# Fitting a nanobody to a zinc-ribbon protein

How can one binder cover exposed hydrophobic side chains while satisfying the charged and polar groups beside them? That is the problem posed by this zinc-ribbon 15 domain-containing protein, where strands bearing aromatic residues and valines adjoin loops containing serine, cysteine and histidine.

Target sequence: MIFIGSIAQGQKDLGFIQTLICKKCGRYSSVSVFMVYTYFSFFFIPLFKWGKKYYAVSNCCQTTFSIPDEIGKAIARGEAVTLREDDLEIVGTSVSYAHCPDCGFLLSSEYTYCPKCGRKL

Starting nanobody: EVQLLESGGGEVQPGGSLRLSCAASGFTVSNNIMSWYRQAPGKQREWVSTIYSDGNTAYAESVKGRFTISRDNAKNTLYLQMSSLRAEDTAVYYCAKETVIIPGIGNFRYTYWGQGTLVTVKP

Computed backbone of the complex, before any changes:
């Protein structure tokens, strides 16, 4: 029997939304909090998760903010938490294509060129 | 709370037109990645069109030249204008918000789905 194990990354919406003035664009909007993690699968069944990190994504401009682990863990446990401006650090603001604008091919984030039609992304 | 509500589906003759709407709440449609998907009976859900935060648009080959994705920032609403409709366009159409998490190394995607609106193109 061939042993099949893999390491991959996952994400989860923690169901936390807070209104605030966006640190990037200045609009009165909100952020949604996500957890990202690394996991090990055996025969395509996820067994272990580790390396949990927590991010807020603004709903006005899709800016990614990192948040401290202790606060992210509290949110994941369902505790009453208020995010402050000092808790949010801008880490990502770029446009990301989900599908090639030219041919519609479903893209991975690591592609520099569309693998179907060759368009530079 | 992110919410998406599609409307505007119905029955139409071949060659006809429909405009689908997706009312969004809990986020701003402008500056976000918004998509339409569809699922015909007995088939897998397929991508139809996307409008990106910078205003660029993309279309599946099967709908290019017939469908137009757009948004109204004042109404916080996404649209799909469908014209020259064919029987093969019969499906439940879903509005989607595609959230991208950019932690500096690698990107993660999370998709929020609407409830769907049925479009039937009668023979």
């Amino acid at each position: 029997m061939i042993f099949i194990g893999s390491i991959a990354q996952g994400q989860k919406d923690l169901g936390f939304i807070q209104t605030l003035i966006c640190k990037k664009c200045g609009r009165y909007s909100s952020v949604s909090v996500f957890m990202v993690y690394t996991y090990f699968s055996f025969f395509f069944i996820p067994l272990f998760k580790w390396g949990k990190k927590y991010y807020a994504v603004s709903n006005c401009c899709q800016t990614t903010f990192s948040i401290p682990d202790e606060i992210g863990k509290a949110i994941a446990r369902g505790e009453a938490v208020t995010l402050r401006e000092d808790d949010l650090e801008i880490v990502g603001t770029s446009v990301s294509y989900a599908h090639c604008p030219d041919c519609g091919f479903l893209l991975s984030s690591e592609y520099t060129y569309c693998p179907k039609c060759g368009r530079k992304l | 709370e992110v919410q998406l509500l599609e409307s505007g589906g119905g029955e139409v003759q071949p060659g006809g037109s429909l405009r689908l709407s997706c009312a969004a709440s809990g986020f701003t449609v402008s500056n976000n990645i918004m998509s339409w998907y569809r699922q015909a009976p007995g088939k897998q859900r397929e991508w139809v069109s996307t409008i990106y935060s910078d205003g660029n648009t993309a279309y599946a080959e099967s709908v290019k030249g017939r469908f137009t994705i757009s948004r109204d920032n004042a109404k916080n609403t996404l649209y799909l204008q469908m014209s020259s409709l064919r029987a093969e366009d019969t499906a439940v159409y879903y509005c989607a918000k595609e959230t991208v998490i950019i932690p500096g190394i690698g990107n993660f995607r999370y998709t929020y789905w609407g409830q769907g609106t049925l479009v039937t193109v009668k023979p």

All structures and binding outcomes here are computational predictions, and none has been measured. Residues are numbered sequentially along each chain, not by an antibody scheme, and CDR1 to CDR3 are the nanobody's binding loops. Each substitution is made in the working design, the best so far, and is dropped unless it improves on it.

## Y110→G

Binder Y110, in CDR3, rests against target D13 and F34. Does Y110→G favour binding or disfavour it?

Result: It strongly disfavours predicted binding. No reliable bound arrangement emerges, so new contacts cannot be read. Glycine has no side chain, which presumably leaves this patch of strand uncovered.

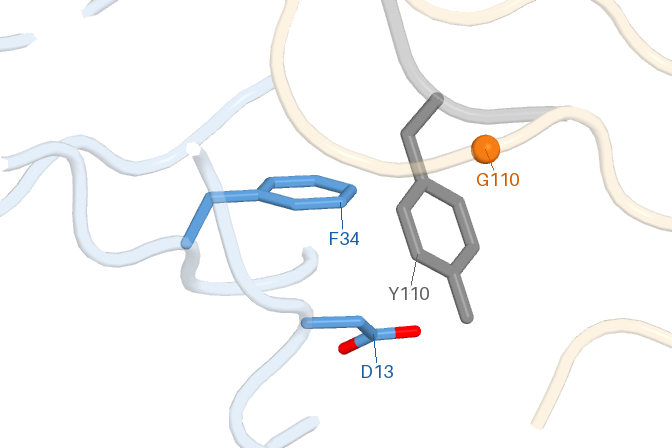
Y110→G laid onto the earlier pose, with the old side chain gray, the new residue orange, and target D13 and F34 blue. Throughout, dashed lines are the polar contacts of just the one model drawn; some don't hold up in repeat predictions, and the text doesn't count them.

## T99→E

Binder T99, in CDR3, lies against target F34 and V57. Is a colleague right to think that T99→E binds more poorly than the working design?

Result: Yes, predicted binding is far poorer, and the binder finds no convincing placement. Burying a carboxylate against hydrophobic residues probably strips away its water without supplying a partner.

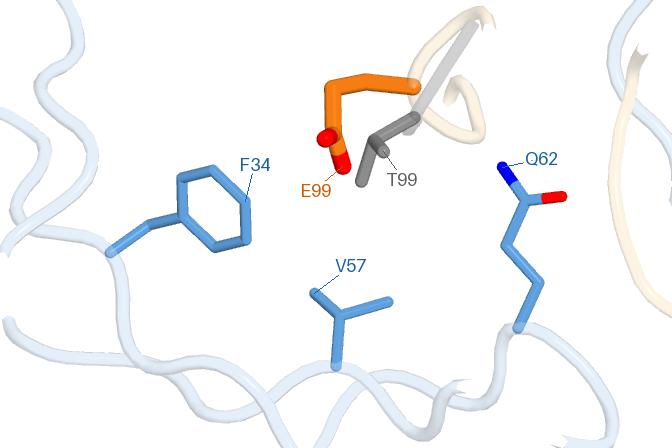
T99→E superimposed on the earlier pose, with target F34, V57 and Q62.

## S53→W

Binder S53, in CDR2, only grazes target V95. What happens to binding when the binder carries S53→W?

Result: Binding is predicted to deteriorate sharply, and the complex cannot be modelled with confidence. A light contact need not mean spare room, and the indole may simply be too large.

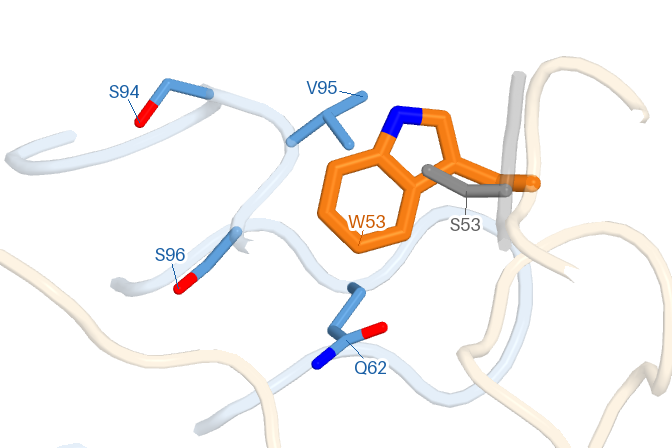
S53→W laid onto the earlier pose, with target Q62, S94, V95 and S96.

## F108→M

Binder F108, in CDR3, covers target Q9, Q11 and V36. Were the binder to carry F108→M, how would it fare?

Result: Its predicted binding is about on par with the working design, so phenylalanine stays. Methionine reaches the same residues plus target G10, while hydrogen bonds elsewhere are both gained and lost. A flexible nonpolar chain can apparently stand in for the ring.

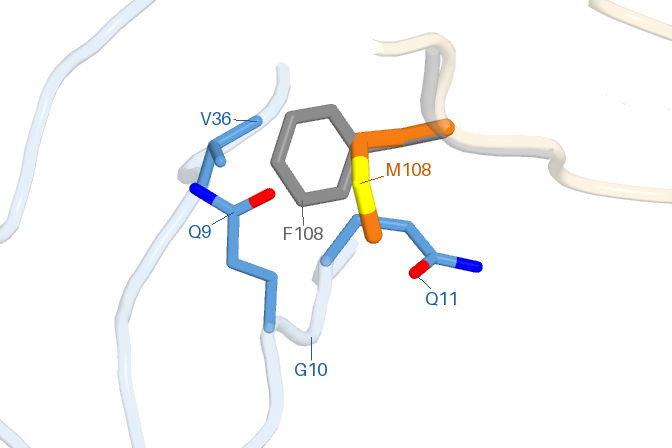
F108→M beside target Q9, G10, Q11 and V36.

## R109→H

Binder R109, in CDR3, hydrogen-bonds to target Q11 through its own backbone. Is R109→H better, worse or the same for binding?

Result: Better, by prediction, and H109 joins the working design. Histidine keeps the backbone bond, leans on target L106 and hydrogen-bonds to target S108. The compact polar ring seems to suit this loop, although contacts also rearrange around target Y97 and H99.

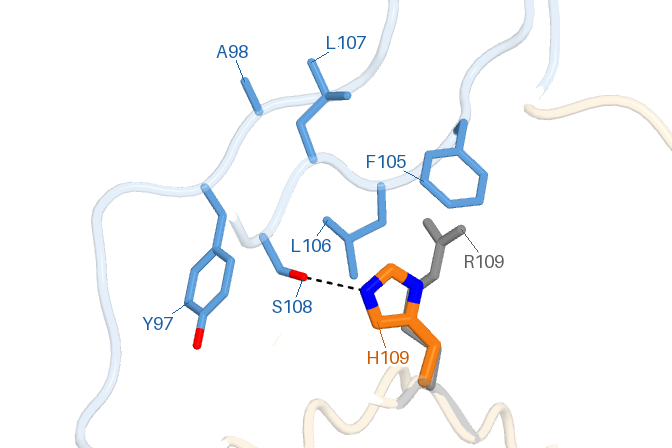
R109→H among target Y97, A98 and F105 through S108.

## F108→A

Binder F108 sits across target Q9, Q11 and V36 on the strands. Is binding lost with F108→A?

Result: Yes, predicted binding declines steeply. Alanine merely brushes target Q11, and other binder contacts with target Y97 and S108 disappear. Since methionine is tolerated, the position appears to need nonpolar bulk, though not necessarily a ring.

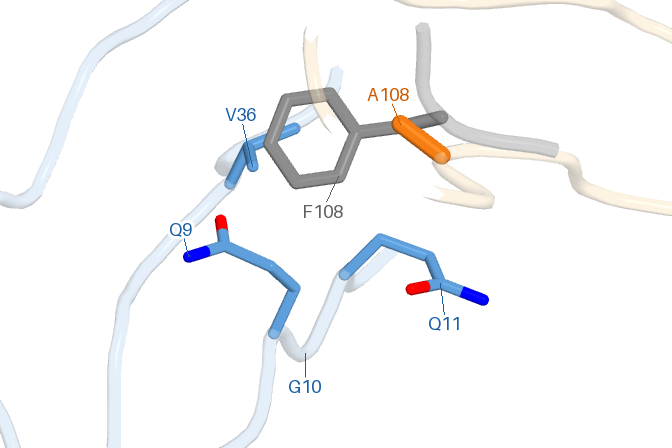
F108→A beside target Q9, G10, Q11 and V36.

## N31→D

In the working design, CDR1 residue N31 hydrogen-bonds to target R27 and touches target C60. Does N31→D favour binding or disfavour it?

Result: It favours predicted binding, and D31 is carried forward. Aspartate retains the C60 contact and forms a salt bridge with R27. The likely benefit is a complementary charge with almost no change of shape.

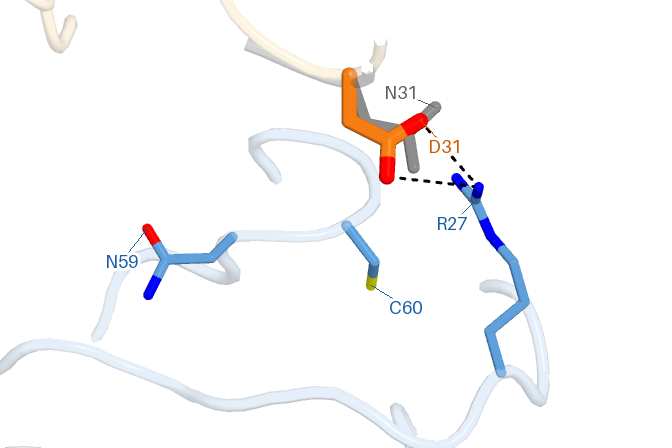
N31→D near target R27, N59 and C60.

## A58→T

Binder A58, in CDR2, has no consistent target contact in the working design. Is it true, as a colleague suspects, that A58→T weakens binding?

Result: Yes, the prediction agrees. Threonine makes only glancing contact with target H99, perhaps too little to repay accommodating a branched, polar side chain.

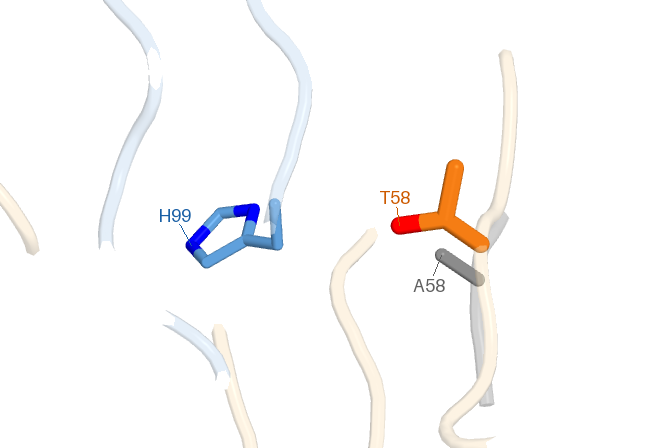
A58→T beside target H99.

## T111→I

Binder T111, in CDR3, makes no lasting contact with the target. What happens to binding with T111→I?

Result: Modelled binding deteriorates. Isoleucine also finds no partner, so local contacts do not explain the outcome. Binder I33 and V100 lose contacts with the target, which may reflect an indirect shift in the loops.

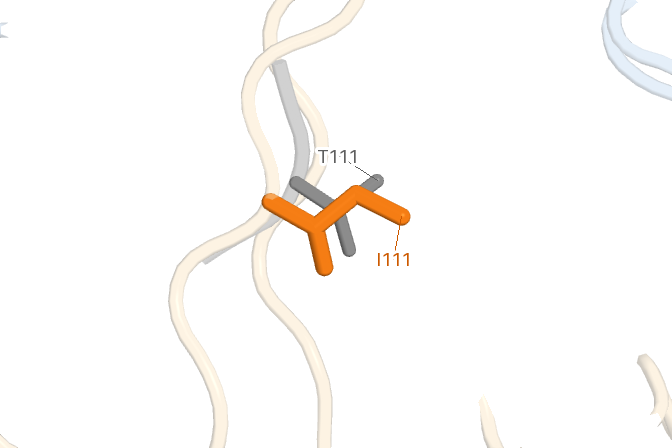
T111→I, with no target residue close enough to be drawn.

## P103→K

Binder P103, in CDR3, rests on target Y55. Were the binder to carry P103→K, how would it fare?

Result: It is expected to bind worse than the working design. Lysine still lies against Y55, so the cost may come from losing proline's backbone constraint or from adding a charge.

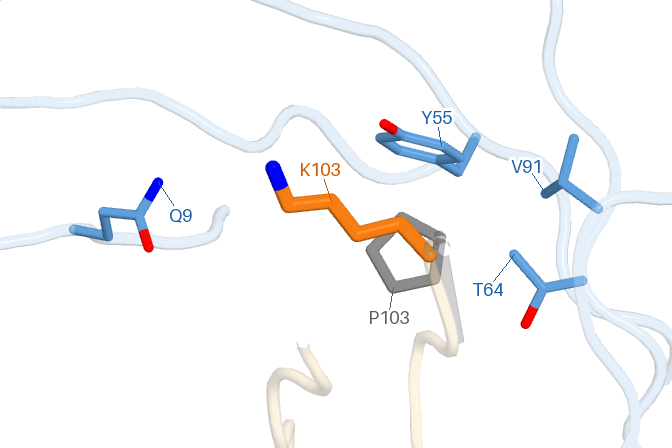
P103→K with target Q9, Y55, T64 and V91.

## I102→T

Binder I102, in CDR3, touches target G92, and its backbone hydrogen-bonds to target T64. Is I102→T better, worse or the same for binding?

Result: Better, as modelled, and T102 enters the working design. The backbone bond persists, and the new hydroxyl bonds to target T64 and the backbone of target T93. Satisfying these polar groups plausibly explains the gain, though contacts shift elsewhere too, with binder Y37 now engaging target H99.

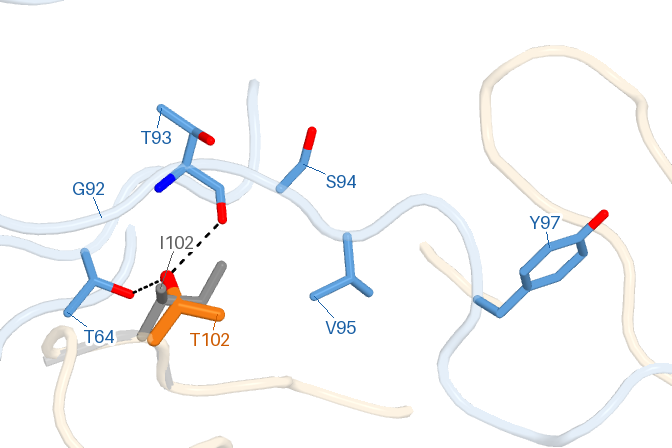
I102→T near target T64, G92 through V95, and Y97.

## P103→G

The ring of binder P103 meets the strand residue Y55 of the target. Is binding lost with P103→G?

Result: Yes, computed binding falls a long way. Glycine scarcely reaches target Y55 and V91. Lysine gives up rigidity but keeps the contact, whereas glycine sacrifices both, which may explain its larger penalty.

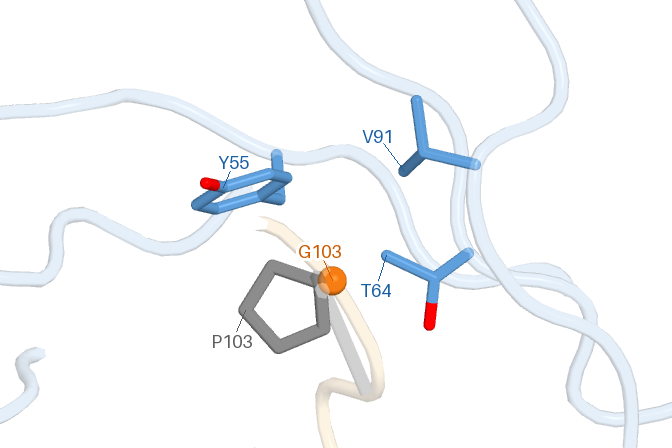
P103→G with target Y55, T64 and V91.

## Y110→F

Binder Y110 now lies against target Q11, D13 and F34. Does Y110→F favour binding or disfavour it?

Result: It heavily disfavours predicted binding. Phenylalanine keeps D13 and F34 but loses Q11, and binder N32 loses its bond to the backbone of target N59. The ring alone seems insufficient, although no hydrogen bond from the tyrosine hydroxyl is seen that would explain so large a drop.

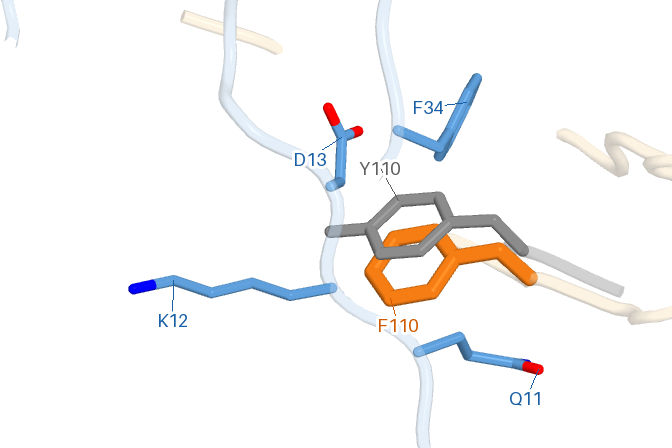
Y110→F beside target Q11, K12, D13 and F34.

## I33→M

Binder I33, in CDR1, lightly touches target V95 and A98. A colleague thinks I33→M binds more poorly; is that so?

Result: Yes, predicted binding is poorer. Methionine settles against A98, while binder N107 loses its hydrogen bond to target E110. The closer local contact may come at the expense of fit elsewhere.

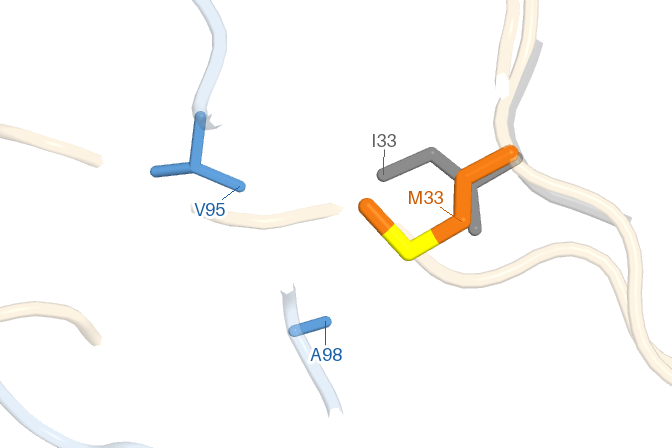
I33→M near target V95 and A98.

## V100→M

Binder V100, in CDR3, nestles against target V95. What happens to binding when the binder carries V100→M?

Result: Binding is expected to deteriorate greatly. Methionine leaves V95 for target Y97 and L106, and binder Y37 loses its hold on target H99. The longer chain probably changes how this target loop sits against the binder.

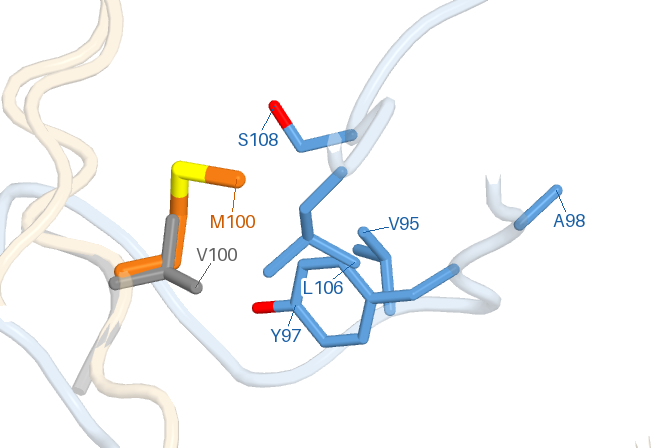
V100→M among target V95, Y97, A98, L106 and S108.

## H109→W

Binder H109 now touches target A98 and L106 and hydrogen-bonds to the backbone of target L107, while its own backbone bonds to target Q11. Were the binder to carry H109→W, how would it fare?

Result: Far worse than the working design, by prediction. Tryptophan keeps those contacts and adds target V95, but binder N107 loses bonds to target S108 and E110, and binder K64 loses its salt bridge to target D102. Since histidine also outperforms arginine, compactness may matter here.

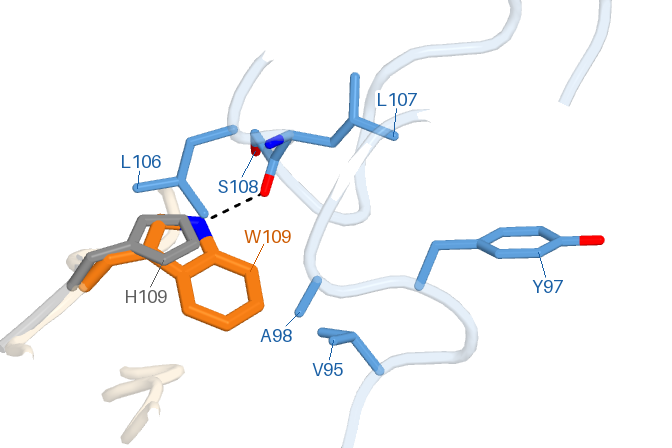
H109→W among target V95, Y97, A98 and L106 through S108.

## V100→I

Binder V100 contacts target V95, and isoleucine would extend it by one carbon. Is V100→I better, worse or the same for binding?

Result: Much worse, as computed. Isoleucine trades V95 for target Y97, L106 and S108, and binder Y37 again parts from target H99. Together with methionine, this suggests a tight size limit.

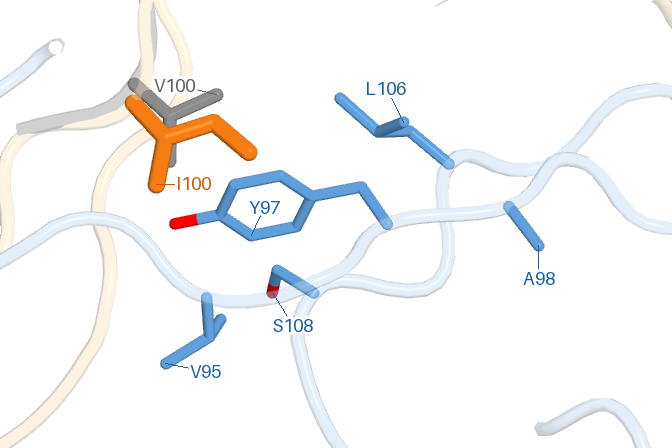
V100→I among target V95, Y97, A98, L106 and S108.

## R109→H + N31→D + I102→T

The best design carries these three substitutions. Its interface is modelled with confidence, and it is predicted to bind far better than the starting nanobody.

Final sequence: EVQLLESGGGEVQPGGSLRLSCAASGFTVSDNIMSWYRQAPGKQREWVSTIYSDGNTAYAESVKGRFTISRDNAKNTLYLQMSSLRAEDTAVYYCAKETVITPGIGNFHYTYWGQGTLVTVKP

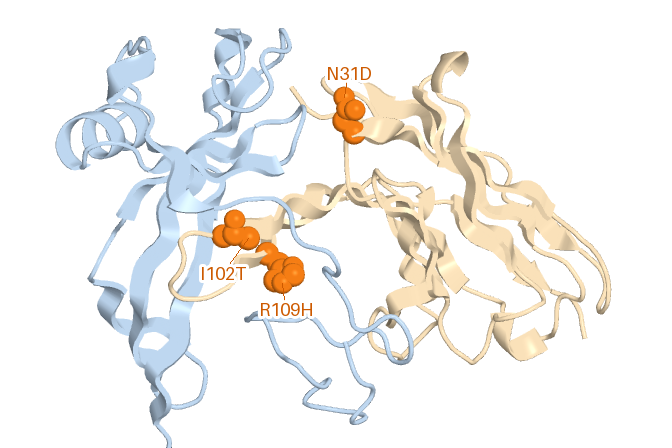
The final complex, with the target pale blue, the binder pale orange, and the side chains from R109→H + N31→D + I102→T as orange spheres.

## What this target wants from a binder

The predictions favour a CDR3 that covers the target's strands with closely fitted side chains. In the binder, that means uncharged T99 against target F34 and V57, proline at 103 against target Y55, phenylalanine or methionine at 108 over target Q9 and V36, and tyrosine at 110 across target Q11, D13 and F34. Binder I101 and Y112 also cover the strands, and binder Y37, W47 and Y52 meet the loop around target H99, but their preferences are untested.

Around this core, the predictions favour compact polar residues with specific partners: aspartate at binder position 31 for target R27, threonine at 102 for target T64 and T93, and histidine at 109 for the loop around target L106.

They disfavour a negative charge at binder position 99, trimming 108 or 110, and replacing the proline at 103. They also disfavour the larger residues tried at 33, 53, 58, 100 and 111, and tryptophan at 109. Against this target, a side chain can touch more residues and still lower predicted binding, so judge each substitution by the whole interface.